Tuning a minibinder against an archaeal Lrp/AsnC regulator

The target was an Lrp/AsnC family transcriptional regulator from a Candidatus Bathyarchaeota archaeon.

Target sequence: MLSRQINGYKKGLKMLVILNVFVDQKKGDKVVKELSKLPEIKDIYEVVGECDLIALASVNDMGEFREFLKNKALSIKGVKSAVTMVVSHIYKKDGKTTYE

Starting binder sequence: MSDFKEVLEELMKEVKKDAKKWLKSKGIDASDDDLKVAVLEDMRKREAYYYVKVGDYFFEYKVEFDEDFNPLDIIALYIN

Computed backbone of the complex, before any changes:
């Protein structure tokens, strides 16, 4: 009987956040370069639309997201603002069905 | 208001106004161009968090929405 394992621990799902990033005129390349250095950033897309960049960030919780904004994303010269959204559920990723 | 994006933008204006008022009380005059802003939307919870950064100052606000997505109160949280 294996009874020594700690029960109640769940494998943590990261909090995923989509960022619609608005950059200062002519700063897009610099912002992409700086965002690319950040381990929280998983994907960056330059888009033609209402925002300039779309990025996917992965953090553990709201506290880490707040610190990421405060100390990293909004500290990048050339970032003007961000409209961000919590991903509530992933149905499919990289062509594969997912859970949660 | 039928466009939720417009509601979020108006809330951002209120948040900026409050942050600038607080900064002015500390002797700091900030223009809109000095403010870096963000919003985090979590609509399954009907919540949004607003952030304002000016230099080393960082502000956090929470807004909850009713079932019709009308904003309730804006709660000011300061993180330093």
């Amino acid at each position: 009987m294996l009874s020594r394992q700690i029960n109640g621990y769940k494998k943590g799902l990261k909090m995923l956040v989509i960022l619609n990033v608005f950059v200062d005129q002519k700063k897009g390349d610099k912002v992409v370069k700086e965002l690319s250095k950040l381990p929280e950033i998983k994907d960056i897309y330059e888009v033609v639309g209402e925002c300039d960049l779309i990025a996917l960030a992965s953090v553990n919780d709201m506290g880490e997201f707040r610190e990421f904004l405060k100390n990293k994303a909004l500290s990048i010269k050339g970032v003007k603002s961000a409209v961000t959204m919590v991903v509530s559920h992933i149905y499919k990723k990289d062509g594969k069905t997912t859970y949660e | 208001m039928s466009d939720f994006k417009e509601v979020l933008e108006e809330l951002m204006k209120e948040v900026k106004k409050d942050a600038k008022k607080w900064l002015k009380s500390k002797g700091i005059d900030a223009s809109d161009d000095d403010l870096k802003v963000a919003v985090l939307e979590d609509m399954r919870k009907r919540e949004a968090y607003y952030y304002v950064k000016v230099g080393d100052y960082f502000f956090e606000y929470k807004v909850e929405f009713d079932e019709d997505f009308n904003p309730l109160d804006i709660i000011a949280l300061y993180i330093n």

All structures here, and every gain, loss or lack of change, were computed rather than measured.

The first candidate changed V to T at position 39, F to Y at 58 and I to M at 79, and was predicted to bind far more weakly than the starting design. No reliable bound arrangement emerged. Binder V39 had paired its backbone with target A82 and T84 and rested against V83, while binder F58 had lain against target R66, L69 and K70. Both gained a hydroxyl, which can be costly to bury, but the responsible substitution could not be identified.

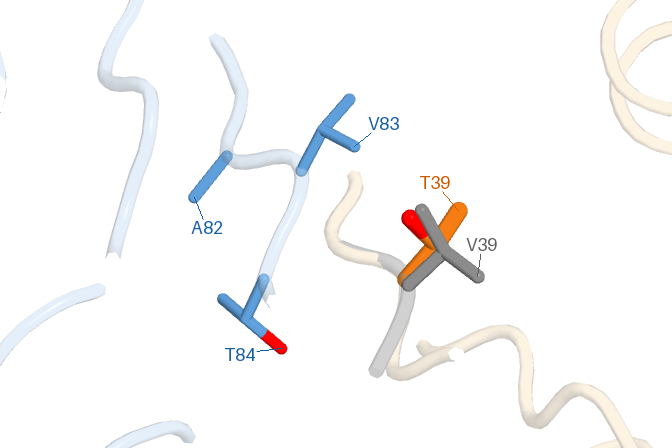
V to T at binder position 39 near target A82, V83 and T84, with the old side chain gray, the new one orange and target residues blue. In every panel, a dashed line is a polar contact in that particular model; some don't hold up in repeat predictions, and the text doesn't count them.

Changing K to Y at position 36, R to Q at 44 and Y to W at 51 gave a large predicted loss. Binder K36 had hydrogen-bonded to the backbone of target L74 and I76, whereas Y36 leaned on V79 and K80. Binder W51 exchanged target R66 for M62 and F65, keeping L69, and Q44 only grazed target S88. Hydrogen bonds to target V86 and K70 disappeared and others formed to K80, suggesting a shifted fit.

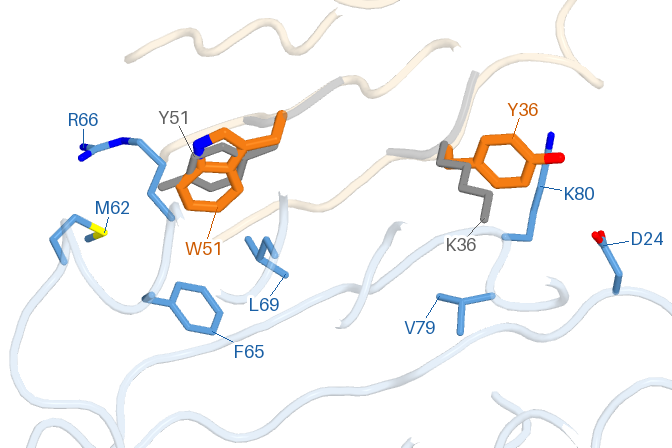
K to Y at position 36 and Y to W at 51, near target M62, F65, L69, V79 and K80.

With R to L at position 44 and F to W at 58, predicted affinity was lower. Binder L44 still met target S88. The larger ring of W58 kept target L69 and K70 and reached L74 but left R66, and binder D42 lost touch with target V86. Tryptophan may have suited this helical surface less well than phenylalanine.

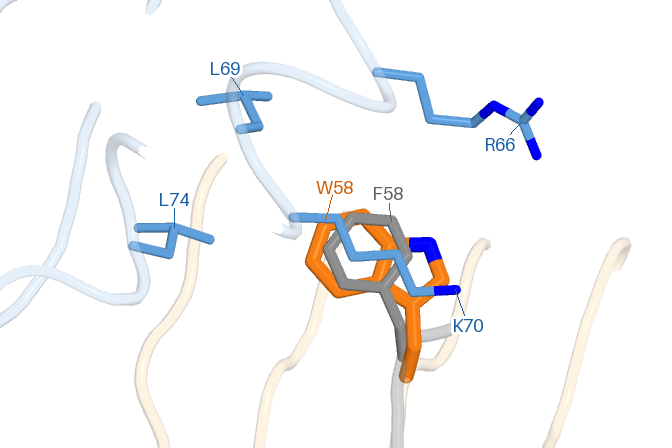
F to W at position 58, beside target R66, L69, K70 and L74.

Next came E to K at position 47, A to L at 76 and Y to Q at 78, a candidate predicted to bind more tightly. Binder positions 47 and 76 had no lasting target contact before or after. Q78, unlike the tyrosine, settled against target R66, and binder N80 gained a backbone hydrogen bond to that arginine. This offered a plausible explanation, though effects within the binder could have contributed. With all three substitutions, this became the current lead.

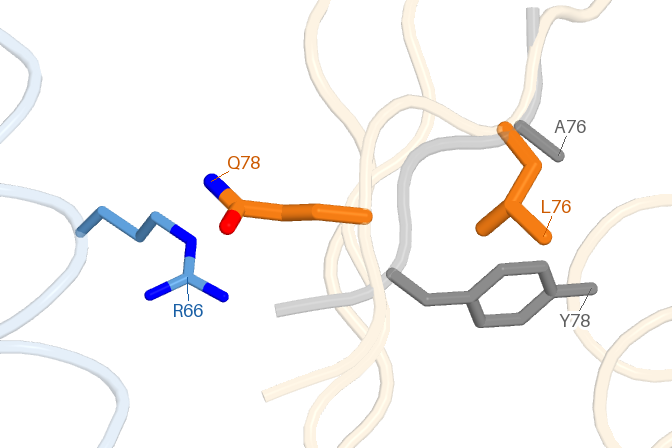
Y to Q at position 78 and A to L at 76, with target R66.

Substituting E to R at position 41 and D to G at 42 was predicted to be strongly deleterious. Binder E41 had made backbone hydrogen bonds with target T84 and V86 and lain against M85. R41 kept the T84 pairing but lost V86 and turned to V83, while G42 gave up a faint contact with V86. Flexible glycine may have helped fray the end of the binder's first strand.

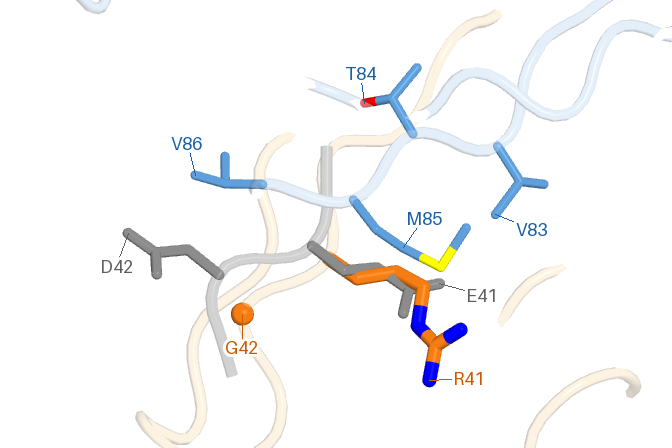
E to R at position 41 and D to G at 42, along target V83 to V86.

A candidate with E to K at position 10, M to K at 12 and N to D at 80 was inferior by the score. Binder D80 replaced a backbone hydrogen bond to target R66 with salt bridges to R66 and K70, but sat near the similarly charged E67. Binder K10 stayed clear of the target, K12 brushed target S81, and V37 lost its backbone pairing with target K80. Exposed salt bridges often repay little of the cost of displacing water.

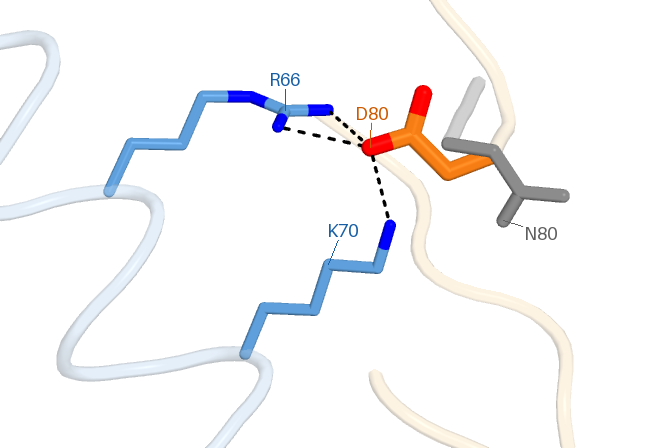
N to D at position 80, near target R66 and K70.

The pairing of L to F at position 40 with F to A at 58 had much lower predicted affinity, and the complex could not be modelled with confidence. Binder L40 had nestled among target M62, F65, T84, M85 and V86. A rigid ring might have crowded that site, while alanine removed the ring that had covered target R66, L69 and K70.

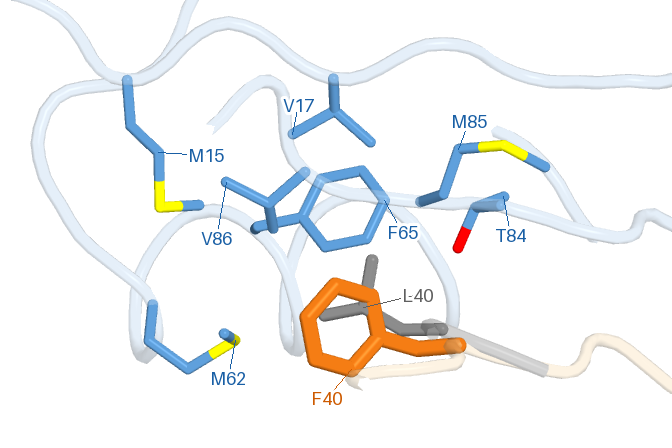
L to F at position 40, amid target M62, F65, T84, M85 and V86.

Combining Y to W at position 51, I to E at 79 and N to D at 80 produced a predicted loss. Binder W51 touched target M62 and L69 instead of R66 and L69, and binder Y49 lost M62. Binder E79 found no partner on the target. D80 again formed salt bridges with target R66 and K70, and binder Q78 went from packing against R66 to hydrogen-bonding with it. These added polar contacts apparently did not offset the other changes.

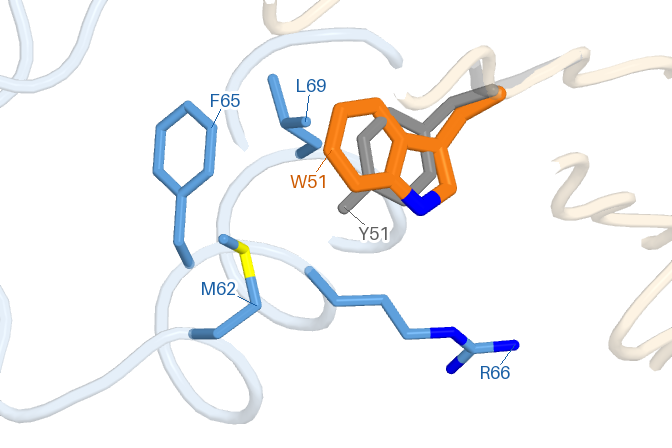
Y to W at position 51, near target M62, F65, R66 and L69.

Another candidate carried E to S at position 41, D to T at 42 and R to F at 44, and was predicted to bind more weakly. Binder S41 retained the backbone pairing with target T84 but lost V86 and M85. Binder T42 made no persistent contact, and neither did F44, where arginine had reached target S88. This end of the interface thinned, despite new contacts elsewhere with target L74 and S81.

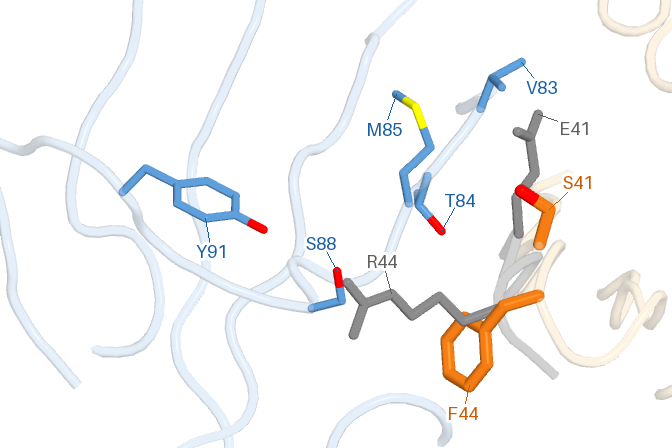
E to S at position 41 and R to F at 44, near target T84, M85 and S88.

Putting E to P at position 41 together with Y to W at 51 was predicted to be beneficial. Binder P41, which has no backbone NH to donate, lost the pairing with target T84 and V86 and only skimmed T84. W51 kept target L69 and let go of R66. Binder K36 traded its hydrogen bonds to target L74 and I76 for packing against L74, and binder M12 met target S81.

These contacts did not readily explain the gain. Proline may have stiffened the strand's end, or tryptophan covered L69 better, although W51 had also appeared in losing candidates. Both substitutions were carried into the new current lead.

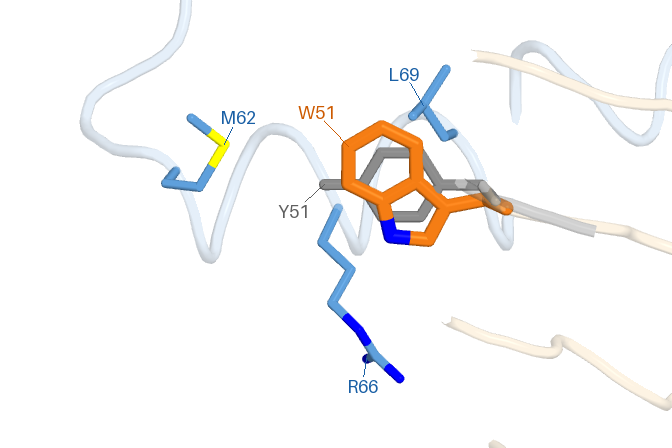
Y to W at position 51, beside target M62, R66 and L69.

The substitutions L to S at position 40, E to R at 60 and Q to E at 78 brought a large predicted loss. Binder S40 offered a hydrogen bond to target T84 in place of leucine's broad contact with M62, T84, M85 and V86. Reversing the charge at binder position 60 removed its salt bridge to target R66. Binder E78 formed one instead, which apparently could not make up for these losses.

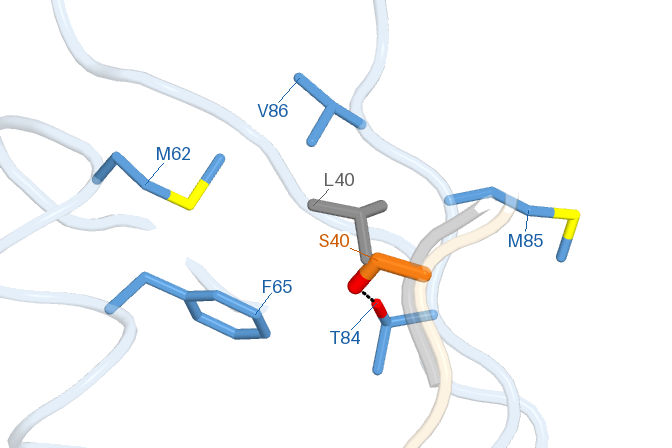
L to S at position 40, among target M62, F65, T84, M85 and V86.

With M to H at position 1, D to S at 3 and W to R at 22, the design was superior by the score. None of these binder positions held a lasting contact with the target, before or after, so the contacts did not explain the result. An effect on the binder's own fold or surface charge was possible. The current lead took on all three.

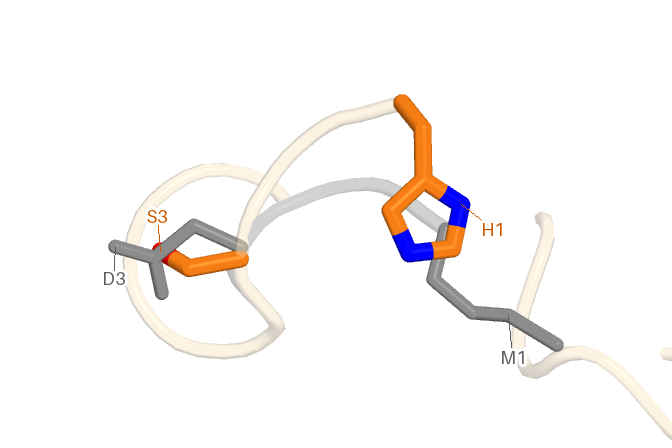
M to H at position 1 and D to S at 3, with no target residue close enough to show.

Predicted affinity fell for F to S at position 65 with N to D at 80. Binder D80 turned faint contacts with target R66 and K70 into salt bridges, again close to the negative E67. Binder position 65 did not engage the target, but losing its ring might have weakened the fold. D80 had now featured repeatedly in losing candidates, though never alone.

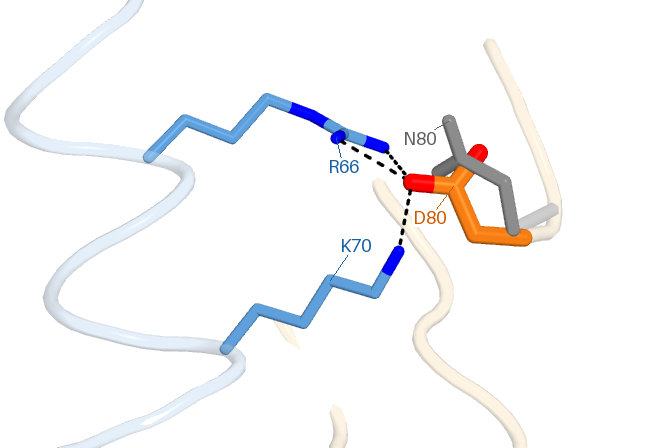
N to D at position 80, facing target R66 and K70.

Changing E to A at position 9 and N to E at 70 was predicted to be neutral. Neither binder position engaged the target in either form, which fitted the outcome. The current lead was retained.

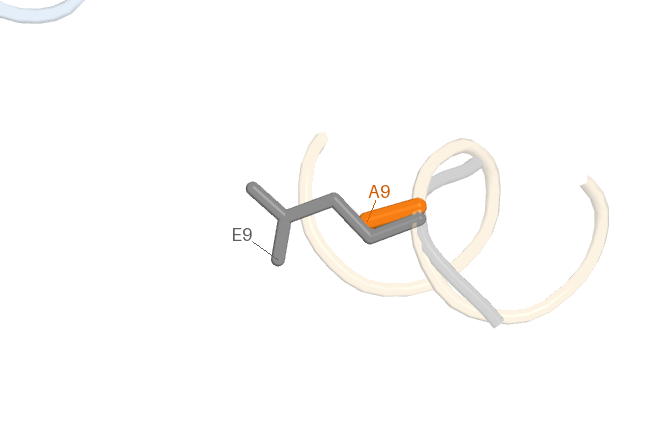
E to A at position 9, with no target residue near enough to show.

The candidate with K to N at position 5, E to W at 60 and N to W at 80 was predicted to bind much more weakly. Binder N5 lost lysine's salt bridge to target E50, and W60 lost glutamate's to target R66. Binder W80 did lie against R66, but a ring was perhaps a poor replacement for the negative charge beside that arginine.

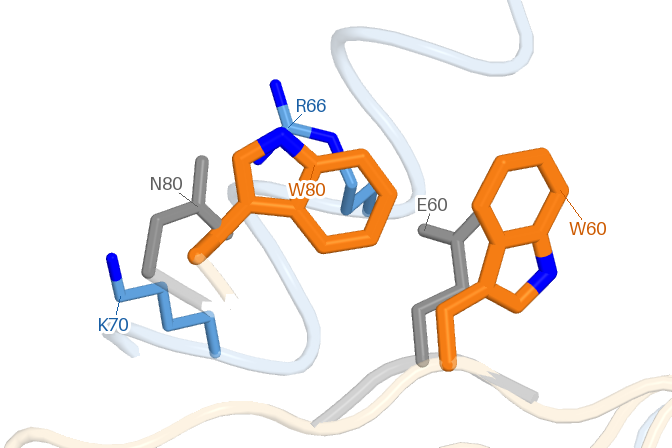
N to W at position 80 and E to W at 60, near target R66 and K70.

Replacing F with A at position 58 and Q with L at 78 was far inferior by the score. Binder A58 reached only target K70, giving up R66 and L69, and L78 lost glutamine's contact with R66. Binder W51 picked up R66, seemingly without filling the gap. As with the earlier alanine here, the result suggested that position 58 needed its ring.

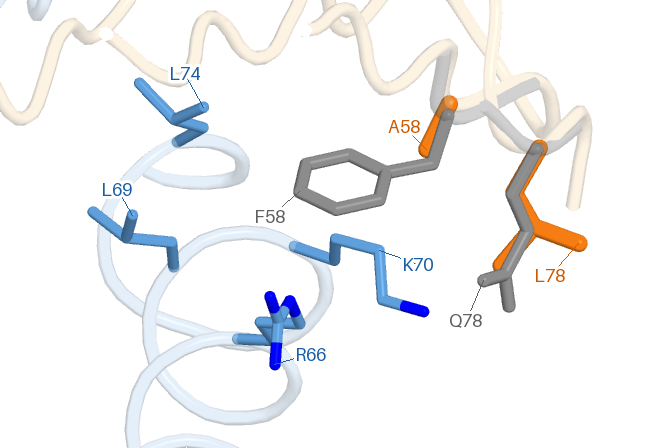
F to A at position 58 and Q to L at 78, near target R66, L69, K70 and L74.

For K to S at position 5 and Q to K at 78, predicted affinity was essentially unchanged. Binder S5 lost the salt bridge to target E50, and K78 still lay against target R66 despite their like charges. Unless the effects cancelled, the E50 bridge mattered little, which pointed to positions 60 or 80 in the earlier loss involving N5. Neither substitution was kept.

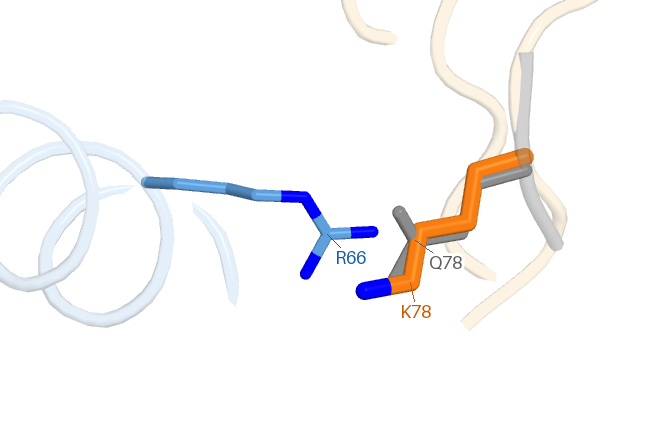
Q to K at position 78, next to target R66.

Changing R to Q at position 44, K to I at 53 and Q to Y at 78 was predicted to be highly deleterious. Binder I53 touched target K70 and L74 but could not reproduce lysine's hydrogen bond to the K70 backbone. Binder Y78 scarcely reached target R66, and F58 slipped off target L69, while position 44 remained out of contact. A looser hold on the target's helical surface was the likeliest reading.

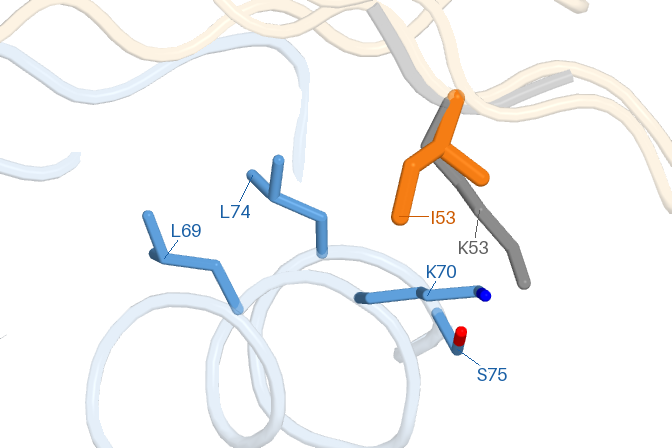
K to I at position 53, near target L69, K70, L74 and S75.

The best design overall was the lead that had acquired H1, S3 and R22 on top of P41, K47, W51, L76 and Q78. It was predicted to bind far more tightly than the starting design, with a confidently modelled interface.

Final binder sequence: HSSFKEVLEELMKEVKKDAKKRLKSKGIDASDDDLKVAVLPDMRKRKAYYWVKVGDYFFEYKVEFDEDFNPLDIILLQIN

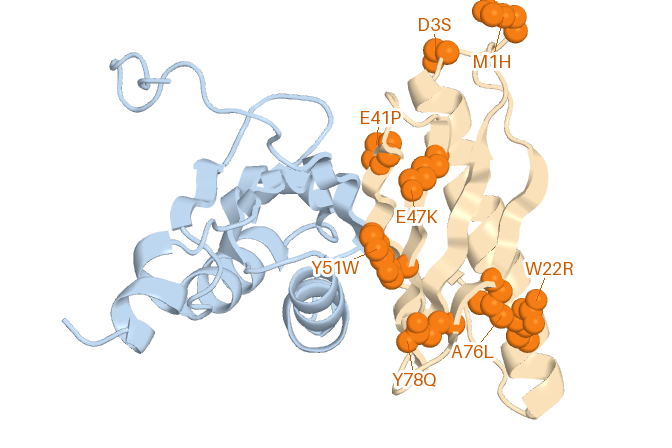
The final complex, with the target pale blue, the binder pale orange and side chains that differ from the start as orange spheres.

The predictions favored a binder that extended the target's sheet, with binder V37 and V39 pairing along the backbone of target K80, A82 and T84. They favored leucine at binder position 40, against target M62, M85 and V86, and accepted proline just beyond it. On the neighboring helical surface, the preferred arrangement covered target L69 with binder A38, W51 and F58, while binder K53 hydrogen-bonded to the K70 backbone. Target R66 was best served by an acid at binder position 60 and a long, flexible polar side chain, glutamine or lysine, at 78.

The predictions argued against resizing binder L40 or F58, removing the charge of E60 or K53, and placing aspartate at 80, whose salt bridges never accompanied a gain. The salt bridge to target E50 looked dispensable. Because substitutions always came in groups, each of these preferences remained an inference.